Antibody Fv variants against a class I adenylate-forming enzyme family protein

Target sequence: MGRFDEDGYLYVVDRMKDLIIRGGFNVFPRDVEDALLEHDAVAAAAVVGVPDEKSGEEVVAVVALHPGASAGGEDLVAFAQDRLARYKYPREVRIVEAIPLTSVGKTDRKAVRALVRG

Starting Fv, with each chain numbered sequentially: VH: EVQLVESGGGLMRPGGSLKLSCAASGFTFSNYDFSWVRQTPEKRLEWVAYIRYTPYGTYYADTEKGRFTISRDNAKNTLYLQLSSLKIEDTAMYYCVREDILSPDGAYWGQGTSVTVSS VL: DIKMTQSPSSMYASLGERVTFTCKASQDIDNFVSWFQQRPGKSPKTLIYRASNLDDGVPSRFSGSGSGQDYSLTISSLEYEDMGVYFCLQDYMYPLTFGGGTKLELK

In silico complex, binder last:
Amino acid sequence: MGRFDEDGYLYVVDRMKDLIIRGGFNVFPRDVEDALLEHDAVAAAAVVGVPDEKSGEEVVAVVALHPGASAGGEDLVAFAQDRLARYKYPREVRIVEAIPLTSVGKTDRKAVRALVRG
Amino acid sequence: EVQLVESGGGLMRPGGSLKLSCAASGFTFSNYDFSWVRQTPEKRLEWVAYIRYTPYGTYYADTEKGRFTISRDNAKNTLYLQLSSLKIEDTAMYYCVREDILSPDGAYWGQGTSVTVSS
Amino acid sequence: DIKMTQSPSSMYASLGERVTFTCKASQDIDNFVSWFQQRPGKSPKTLIYRASNLDDGVPSRFSGSGSGQDYSLTISSLEYEDMGVYFCLQDYMYPLTFGGGTKLELK
Repeated sequence: MGRFDEDGYLYVVDRMKDLIIRGGFNVFPRDVEDALLEHDAVAAAAVVGVPDEKSGEEVVAVVALHPGASAGGEDLVAFAQDRLARYKYPREVRIVEAIPLTSVGKTDRKAVRALVRG
Repeated sequence: EVQLVESGGGLMRPGGSLKLSCAASGFTFSNYDFSWVRQTPEKRLEWVAYIRYTPYGTYYADTEKGRFTISRDNAKNTLYLQLSSLKIEDTAMYYCVREDILSPDGAYWGQGTSVTVSS
Repeated sequence: DIKMTQSPSSMYASLGERVTFTCKASQDIDNFVSWFQQRPGKSPKTLIYRASNLDDGVPSRFSGSGSGQDYSLTISSLEYEDMGVYFCLQDYMYPLTFGGGTKLELK
């Protein structure tokens, strides 16, 4: 129970550090990433907030496809729109060769934000 | 004062095409999202299409996918709906609706433009 | 798709009466509900957004409430100008869906 409770606590803390606040609404990247991963073509997804004049932050995703798979960014936005509340879905999805990783093999969200902003 | 004025409606046969326009004034057009909503002769309201304030965000109701195209020209403060392959069930009053899911402001409705499809 | 159910399709009420409209969603929609009034021959007008916020210029006799799947619009004291059809809308998920409307008639 203690390990499970500590694991539950650690999970909650990790989600909060990546929190996107879009127009006053809380968007957890994992919820959006999980929705995108339901698409058969999607091998990996990374979701970040980027500065936006209207909403403060905007939800943007970067996706790597399975080898040989085909999907467009707009198709993946529509896929997410069907599965997520209107305030959560990524307004842009970019297809990349690989998701940026840190030296320990975790998603490098700072690198993802830099890539999206261009 | 906020204004939304729709135009371009008319009487059409099935299979025809129309382009509806919505001229907007009294607010910063480029800061808002828009929808087209139609009202059937039975008075039911049906959401048709949505366009985000940036040019790359659209979403369509399933019954209109592939037949209708929503677009906007921010320089002209004008929203458009291209109707193609018209069916009798597309007969409705078509409303331009300004909406902003992020704003506490309620939706603003235009006066509507009538589309009638009959053989 | 999220179904918005308004029933009955019409109701009758007297001037000064308290009137309540109800709208039920087929799932939890987290207060993403708007209410509209459509007077005879006019376009719809927003009354309430996000379940309980009064839109600008709407008389204070209108109020919205509810949570989860169950939402209500109340007119505290009915006036002649309130005749028309009242619709709810969910804008929580695509596609946006309206209730079937409730027609309010005076008598």

All structures and binding changes described here are computational predictions, and none has been checked by measurement.

Variant 1. Light M93F+Y94I changes two neighbours in CDR-L3. Light Met93 lies against target Arg83 and Leu84, while light Tyr94 touches target Gln81 and Arg86 and hydrogen-bonds to the latter. The variant scores far below the parent sequence, which at this point is the starting Fv. No reliable binding pose emerges, so there are no new contacts to inspect. A rigid ring may fit poorly in place of flexible methionine, or the branched isoleucine may fail to cover the surface that tyrosine does.

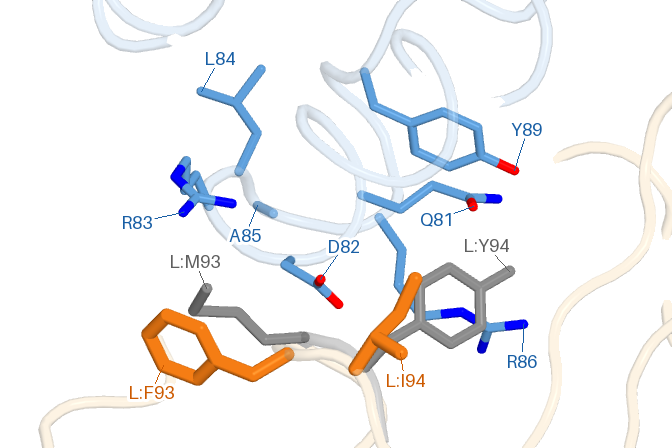
Light M93F+Y94I overlaid on the parent pose near target Gln81, Arg83, Leu84 and Arg86, with old side chains in gray, new ones in orange and target residues in blue. In every panel, a dashed line is a polar contact in that particular model; the text follows the consensus of the predictions, so the two can differ.

Variant 2. In heavy N31D+Y56N, the CDR-H1 asparagine being replaced makes a backbone hydrogen bond to target Lys54, and the CDR-H2 tyrosine only grazes target Arg91. This pair scores far below the parent sequence and cannot be placed on the target with confidence. The contacts do not explain the drop, since aspartate could keep a backbone bond and the tyrosine is peripheral.

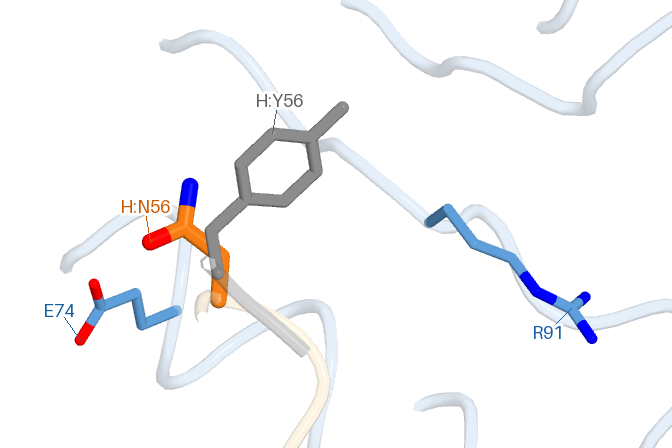
Heavy Y56N overlaid on the parent pose beside target Glu74 and Arg91.

Variant 3. Heavy D100N + light Y94R removes the CDR-H3 charge that forms a salt bridge with target Lys54, along with the ring that rests on target Gln81 and Arg86. The result scores below the parent sequence. The antibody adopts a different pose, with heavy Asn100 against target Met16. Light Arg94 contacts target Gly24, pairs with it backbone to backbone, and hydrogen-bonds to target Asn26. Both mutations make the binder more positive, which probably suits the original lysine- and arginine-rich site poorly.

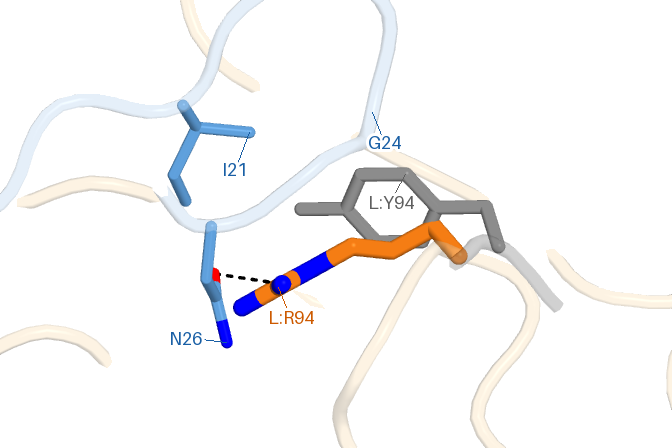
Light Y94R near target Ile21, Gly24 and Asn26, with the parent overlaid on the variant's pose.

Variant 4. Heavy Y53E + light Y94L replaces two tyrosines. Heavy Tyr53, in CDR-H2, hydrogen-bonds to target Asp52 and leans on target Lys54, and light Tyr94 meets target Gln81 and Arg86. The variant scores far below the parent sequence, and its placement is uncertain. Glutamate may be unwelcome near target Asp52, and leucine lacks a flat face to lay against an arginine, but the two effects cannot be separated.

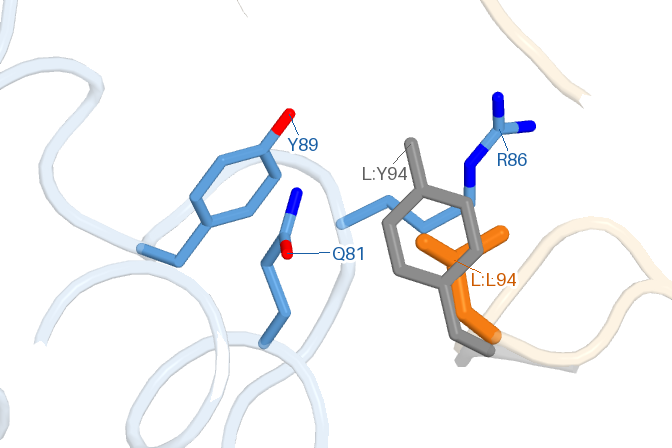
Light Y94L overlaid on the parent pose among target Gln81, Arg86 and Tyr89.

Variant 5. Heavy D100E + light Y94L lengthens the acid that pairs with target Lys54 and again puts leucine where tyrosine contacts target Gln81 and Arg86. Against the parent sequence, this combination scores far lower. No dependable complex is predicted even though charge is conserved. Loss of the light-chain ring is a plausible cause, although the extra methylene of glutamate could also misplace the salt bridge.

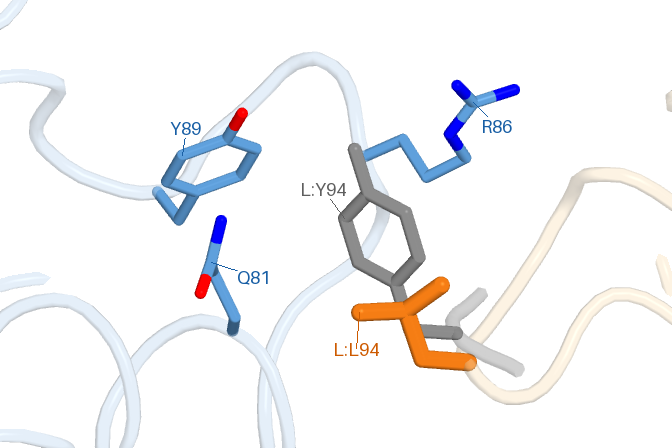
Target Gln81, Arg86 and Tyr89 around light Y94L, overlaid on the parent pose.

Variant 6. Heavy S103L + light Y94F alters a CDR-H3 serine with no steady target contact and removes the hydroxyl from the tyrosine that hydrogen-bonds to target Arg86. It scores above the parent sequence, and both mutations are carried forward. Light Phe94 loses the hydrogen bond but still lies against target Gln81 and Arg86, while heavy Leu103 reaches target Lys54. The ring therefore seems to matter more than its hydroxyl, and leucine may add nonpolar contact along the lysine's hydrocarbon stem. Either mutation, or both, could supply the gain.

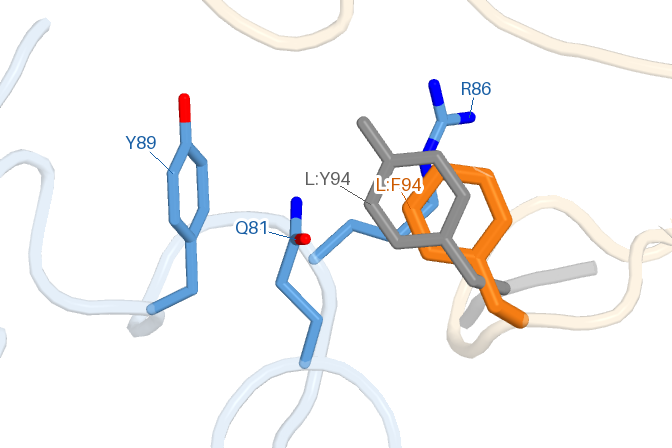
Light Y94F with target Gln81, Arg86 and Tyr89.

Variant 7. Heavy P104Q + light M93K is made on the new parent sequence. Heavy Pro104, in CDR-H3, has no consistent contact with the target, and light Met93 covers target Arg83 and Leu84. The variant scores far below that parent and yields no trustworthy pose. Proline may help shape its loop without touching the target, and lysine brings a positive charge close to target Arg83.

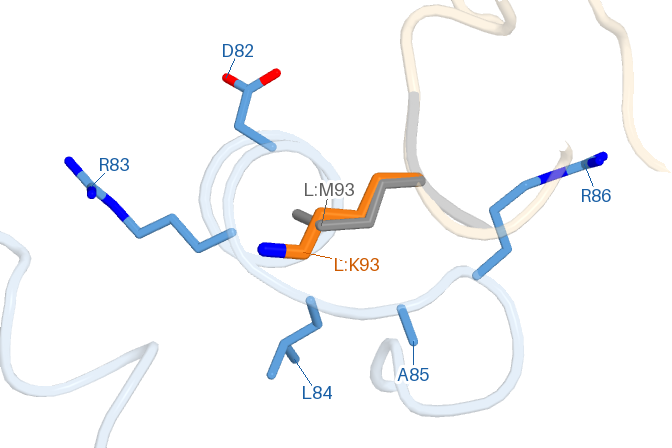
Light M93K overlaid on the parent pose along target Asp82 to Arg86.

Variant 8. Heavy R52Y + light M93K combines the same methionine replacement, beside target Arg83 and Leu84, with a CDR-H2 mutation. In the parent sequence, heavy Arg52 touches target Tyr89 and sits near the like charge of target Arg91. The pair scores far below the parent. Heavy Tyr52 hydrogen-bonds to target Gln81 and Tyr89 and packs against both and against target Arg91, which heavy Tyr53 now also touches. Light Lys93 keeps target Leu84 but loses target Arg83. That loss may contribute, but the contacts alone do not account for so large a drop.

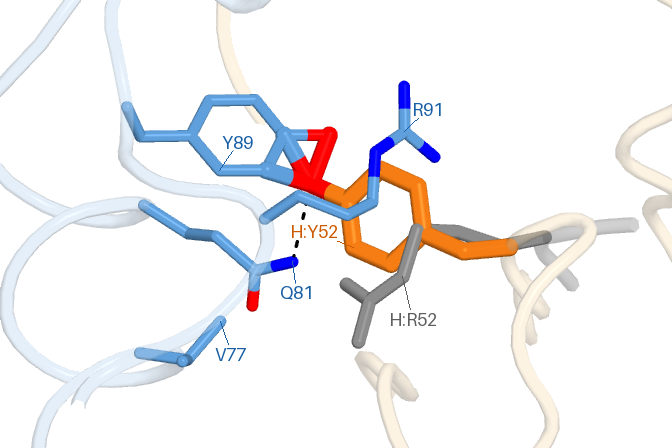
Heavy R52Y with target Val77, Gln81, Tyr89 and Arg91.

Variant 9. Heavy R52Y+I101L replaces the arginine next to target Tyr89 and Arg91, together with a CDR-H3 isoleucine that rests on target Arg86. This variant scores below the parent sequence. Heavy Tyr52 hydrogen-bonds to target Gln81 and touches target Tyr89, heavy Leu101 stays on target Arg86, and heavy Tyr50 gains a hydrogen bond to that arginine. These contacts offer no clear reason for the decline.

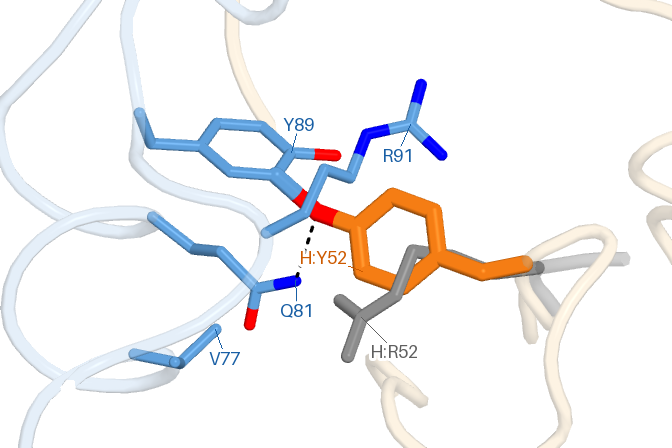
Target Val77, Gln81, Tyr89 and Arg91 around heavy R52Y.

Variant 10. Heavy G57L + light M93K adds a side chain at a CDR-H2 glycine with no stable target contact and replaces the methionine on target Arg83 and Leu84. It scores about level with the parent sequence, which is retained. Heavy Leu57 reaches target Val77 and Arg91, while light Lys93 touches only target Leu84. One reading is that new hydrophobic packing on the heavy side offsets a cost on the light side.

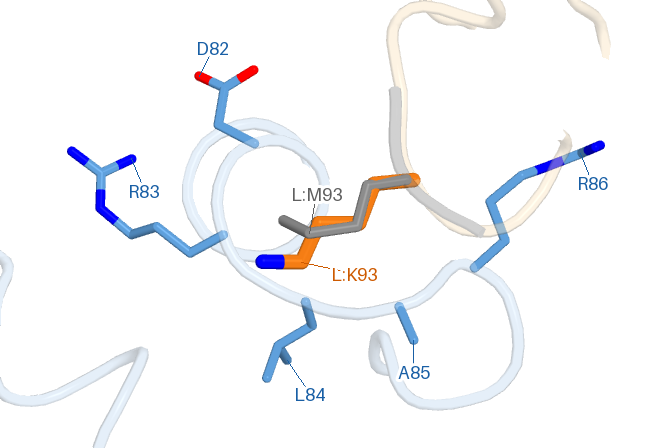
Light M93K beside target Asp82, Arg83, Leu84, Ala85 and Arg86.

Variant 11. Heavy Y53E+I101H puts polar residues in place of a tyrosine lying on target Lys54 and an isoleucine lying on target Arg86. The combination scores below the parent sequence. Heavy Glu53 forms a salt bridge with target Lys54, and heavy His101 contacts that lysine instead of target Arg86. An exposed ion pair competes with water, so it may not repay the packing that is given up.

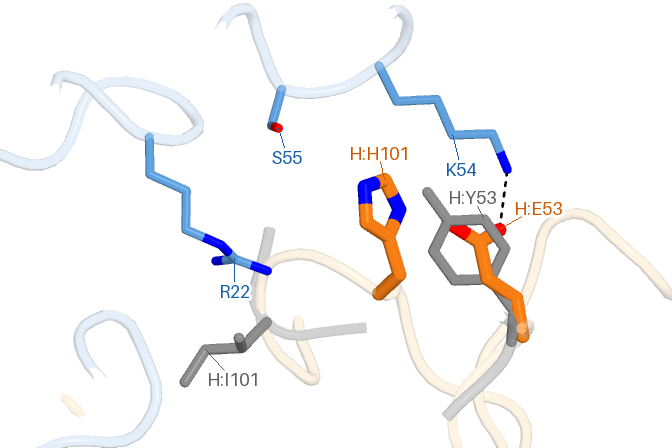
Heavy Y53E+I101H near target Arg22, Lys54 and Ser55, with the parent overlaid on the variant's pose.

Variant 12. Light D91W+M93D changes two CDR-L3 residues. In the parent sequence, light Asp91 only brushes target Arg86, and light Met93 sits against target Arg83 and Leu84. The variant scores far below the parent, with no convincing bound arrangement. Tryptophan may be too bulky for the space around target Arg86, and the short, charged aspartate is probably a poor substitute for methionine against a leucine.

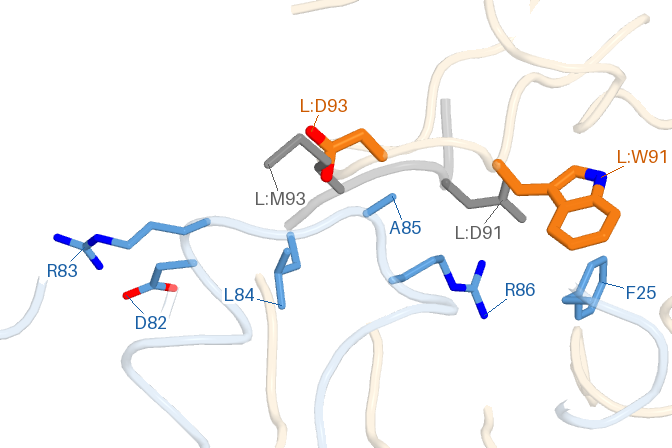
Light D91W+M93D with target Phe25, Arg83, Leu84 and Arg86.

Variant 13. Light M93F+L96P replaces the methionine on target Arg83 and Leu84 and a CDR-L3 leucine that contacts target Arg86. Together the mutations score far below the parent sequence, and the pose is unresolved. Proline could remove packing and distort the loop. Phenylalanine at light 93 also appears in variant 1, with a similar result, though in neither case is it tested alone.

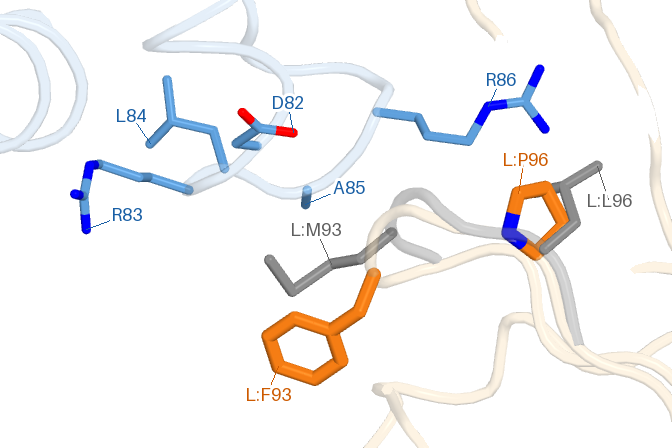
Light M93F+L96P overlaid on the parent pose near target Arg83, Leu84 and Arg86.

Variant 14. Heavy R52K+Y59S falls within CDR-H2. Heavy Arg52 lies by target Tyr89 and Arg91, and heavy Tyr59 covers target Gln81 and Asp82 on a helix, hydrogen-bonding to the aspartate. The variant scores about the same as the parent sequence and is not kept. Heavy Lys52 makes a salt bridge with target Glu58 but comes near the positive target Arg22, while heavy Ser59 scarcely reaches target Gln81. The new ion pair may balance the lost tyrosine contacts, or neither change may matter much.

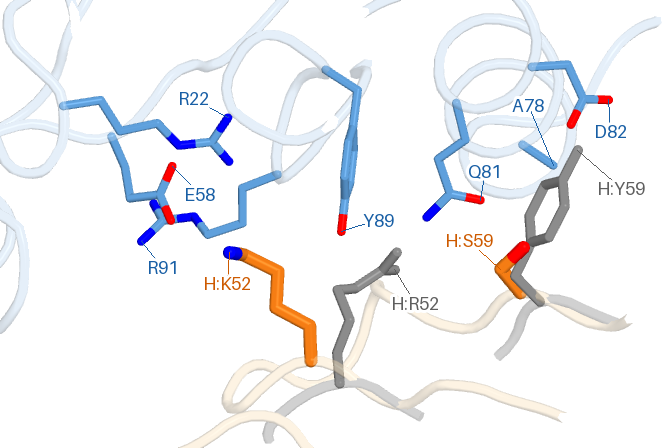
Heavy R52K+Y59S with target Arg22, Glu58, Gln81, Asp82, Tyr89 and Arg91.

Variant 15. Heavy R52Y+G57L replaces the arginine beside target Tyr89 and Arg91 and the glycine that has no regular target partner. It scores above the parent sequence, and both mutations are kept. Heavy Tyr52 now hydrogen-bonds to target Arg22 and Glu58 and lies against target Arg91, while heavy Leu57 contacts target Val77 and Arg91. The likely benefit is that two uncharged side chains pack around an arginine that previously faced a like charge. Each mutation has appeared with other partners without a gain, and the tyrosine bonds differently in variants 8 and 9, so the effect may depend on the pairing.

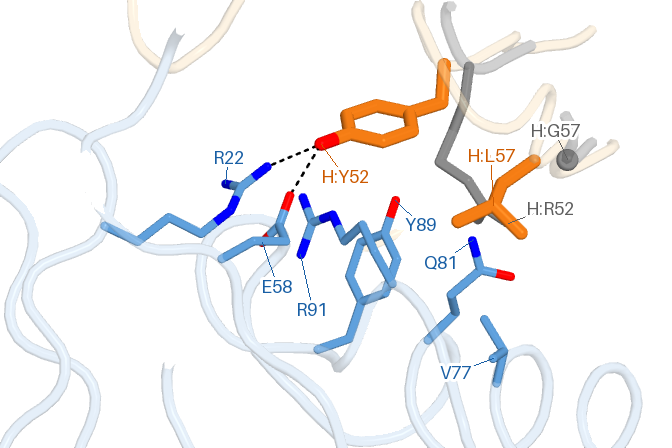
Heavy R52Y+G57L with target Arg22, Glu58, Val77 and Arg91.

The best design overall is variant 15, which carries heavy R52Y+G57L+S103L and light Y94F. It scores far above the starting Fv, and its interface is predicted with confidence.

Final sequence: VH: EVQLVESGGGLMRPGGSLKLSCAASGFTFSNYDFSWVRQTPEKRLEWVAYIYYTPYLTYYADTEKGRFTISRDNAKNTLYLQLSSLKIEDTAMYYCVREDILLPDGAYWGQGTSVTVSS VL: DIKMTQSPSSMYASLGERVTFTCKASQDIDNFVSWFQQRPGKSPKTLIYRASNLDDGVPSRFSGSGSGQDYSLTISSLEYEDMGVYFCLQDYMFPLTFGGGTKLELK

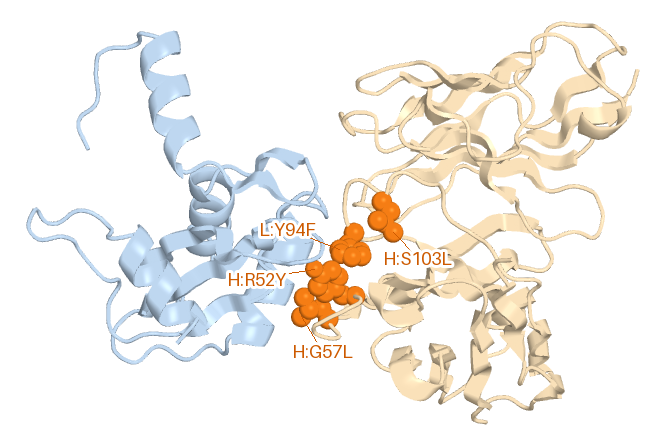
The whole final complex, with the target in pale blue, the binder in pale orange and the side chains that differ from the start as orange spheres.

The predictions favor a binder that meets this target's long, positive side chains with aromatic and aliphatic packing, supported by a few well-placed acids. Target Arg86 is central. In the final model it forms a salt bridge with heavy Glu99, makes backbone hydrogen bonds with light Asp91 and Tyr92, and lies against light Phe94 and Leu96. Light 94 appears to need an aromatic ring, with the hydroxyl optional, and methionine remains the preferred residue at light 93, against target Arg83 and Leu84.

Target Lys54 is held by heavy Asn31, Tyr53, Asp100 and Leu103, which combine polar bonds with nonpolar cover. Around target Arg91 and Val77, the favored arrangement is tyrosine at heavy 52 together with leucine at heavy 57. Heavy Ile101 and Leu102 and light Phe32 and Arg50 cover the aromatic patch formed by target Phe25 and Tyr87, although most of these positions are untested.

The predictions argue against nonaromatic residues at light 94, charged or aromatic ones at light 93, and glutamate at heavy 53. They also suggest caution with bulk at light 91, with replacing heavy Asp100 or Ile101, and with adding or removing proline in either CDR3. All of these preferences are inferred from paired mutations, and an extra hydrogen bond or salt bridge does not by itself signal stronger predicted binding.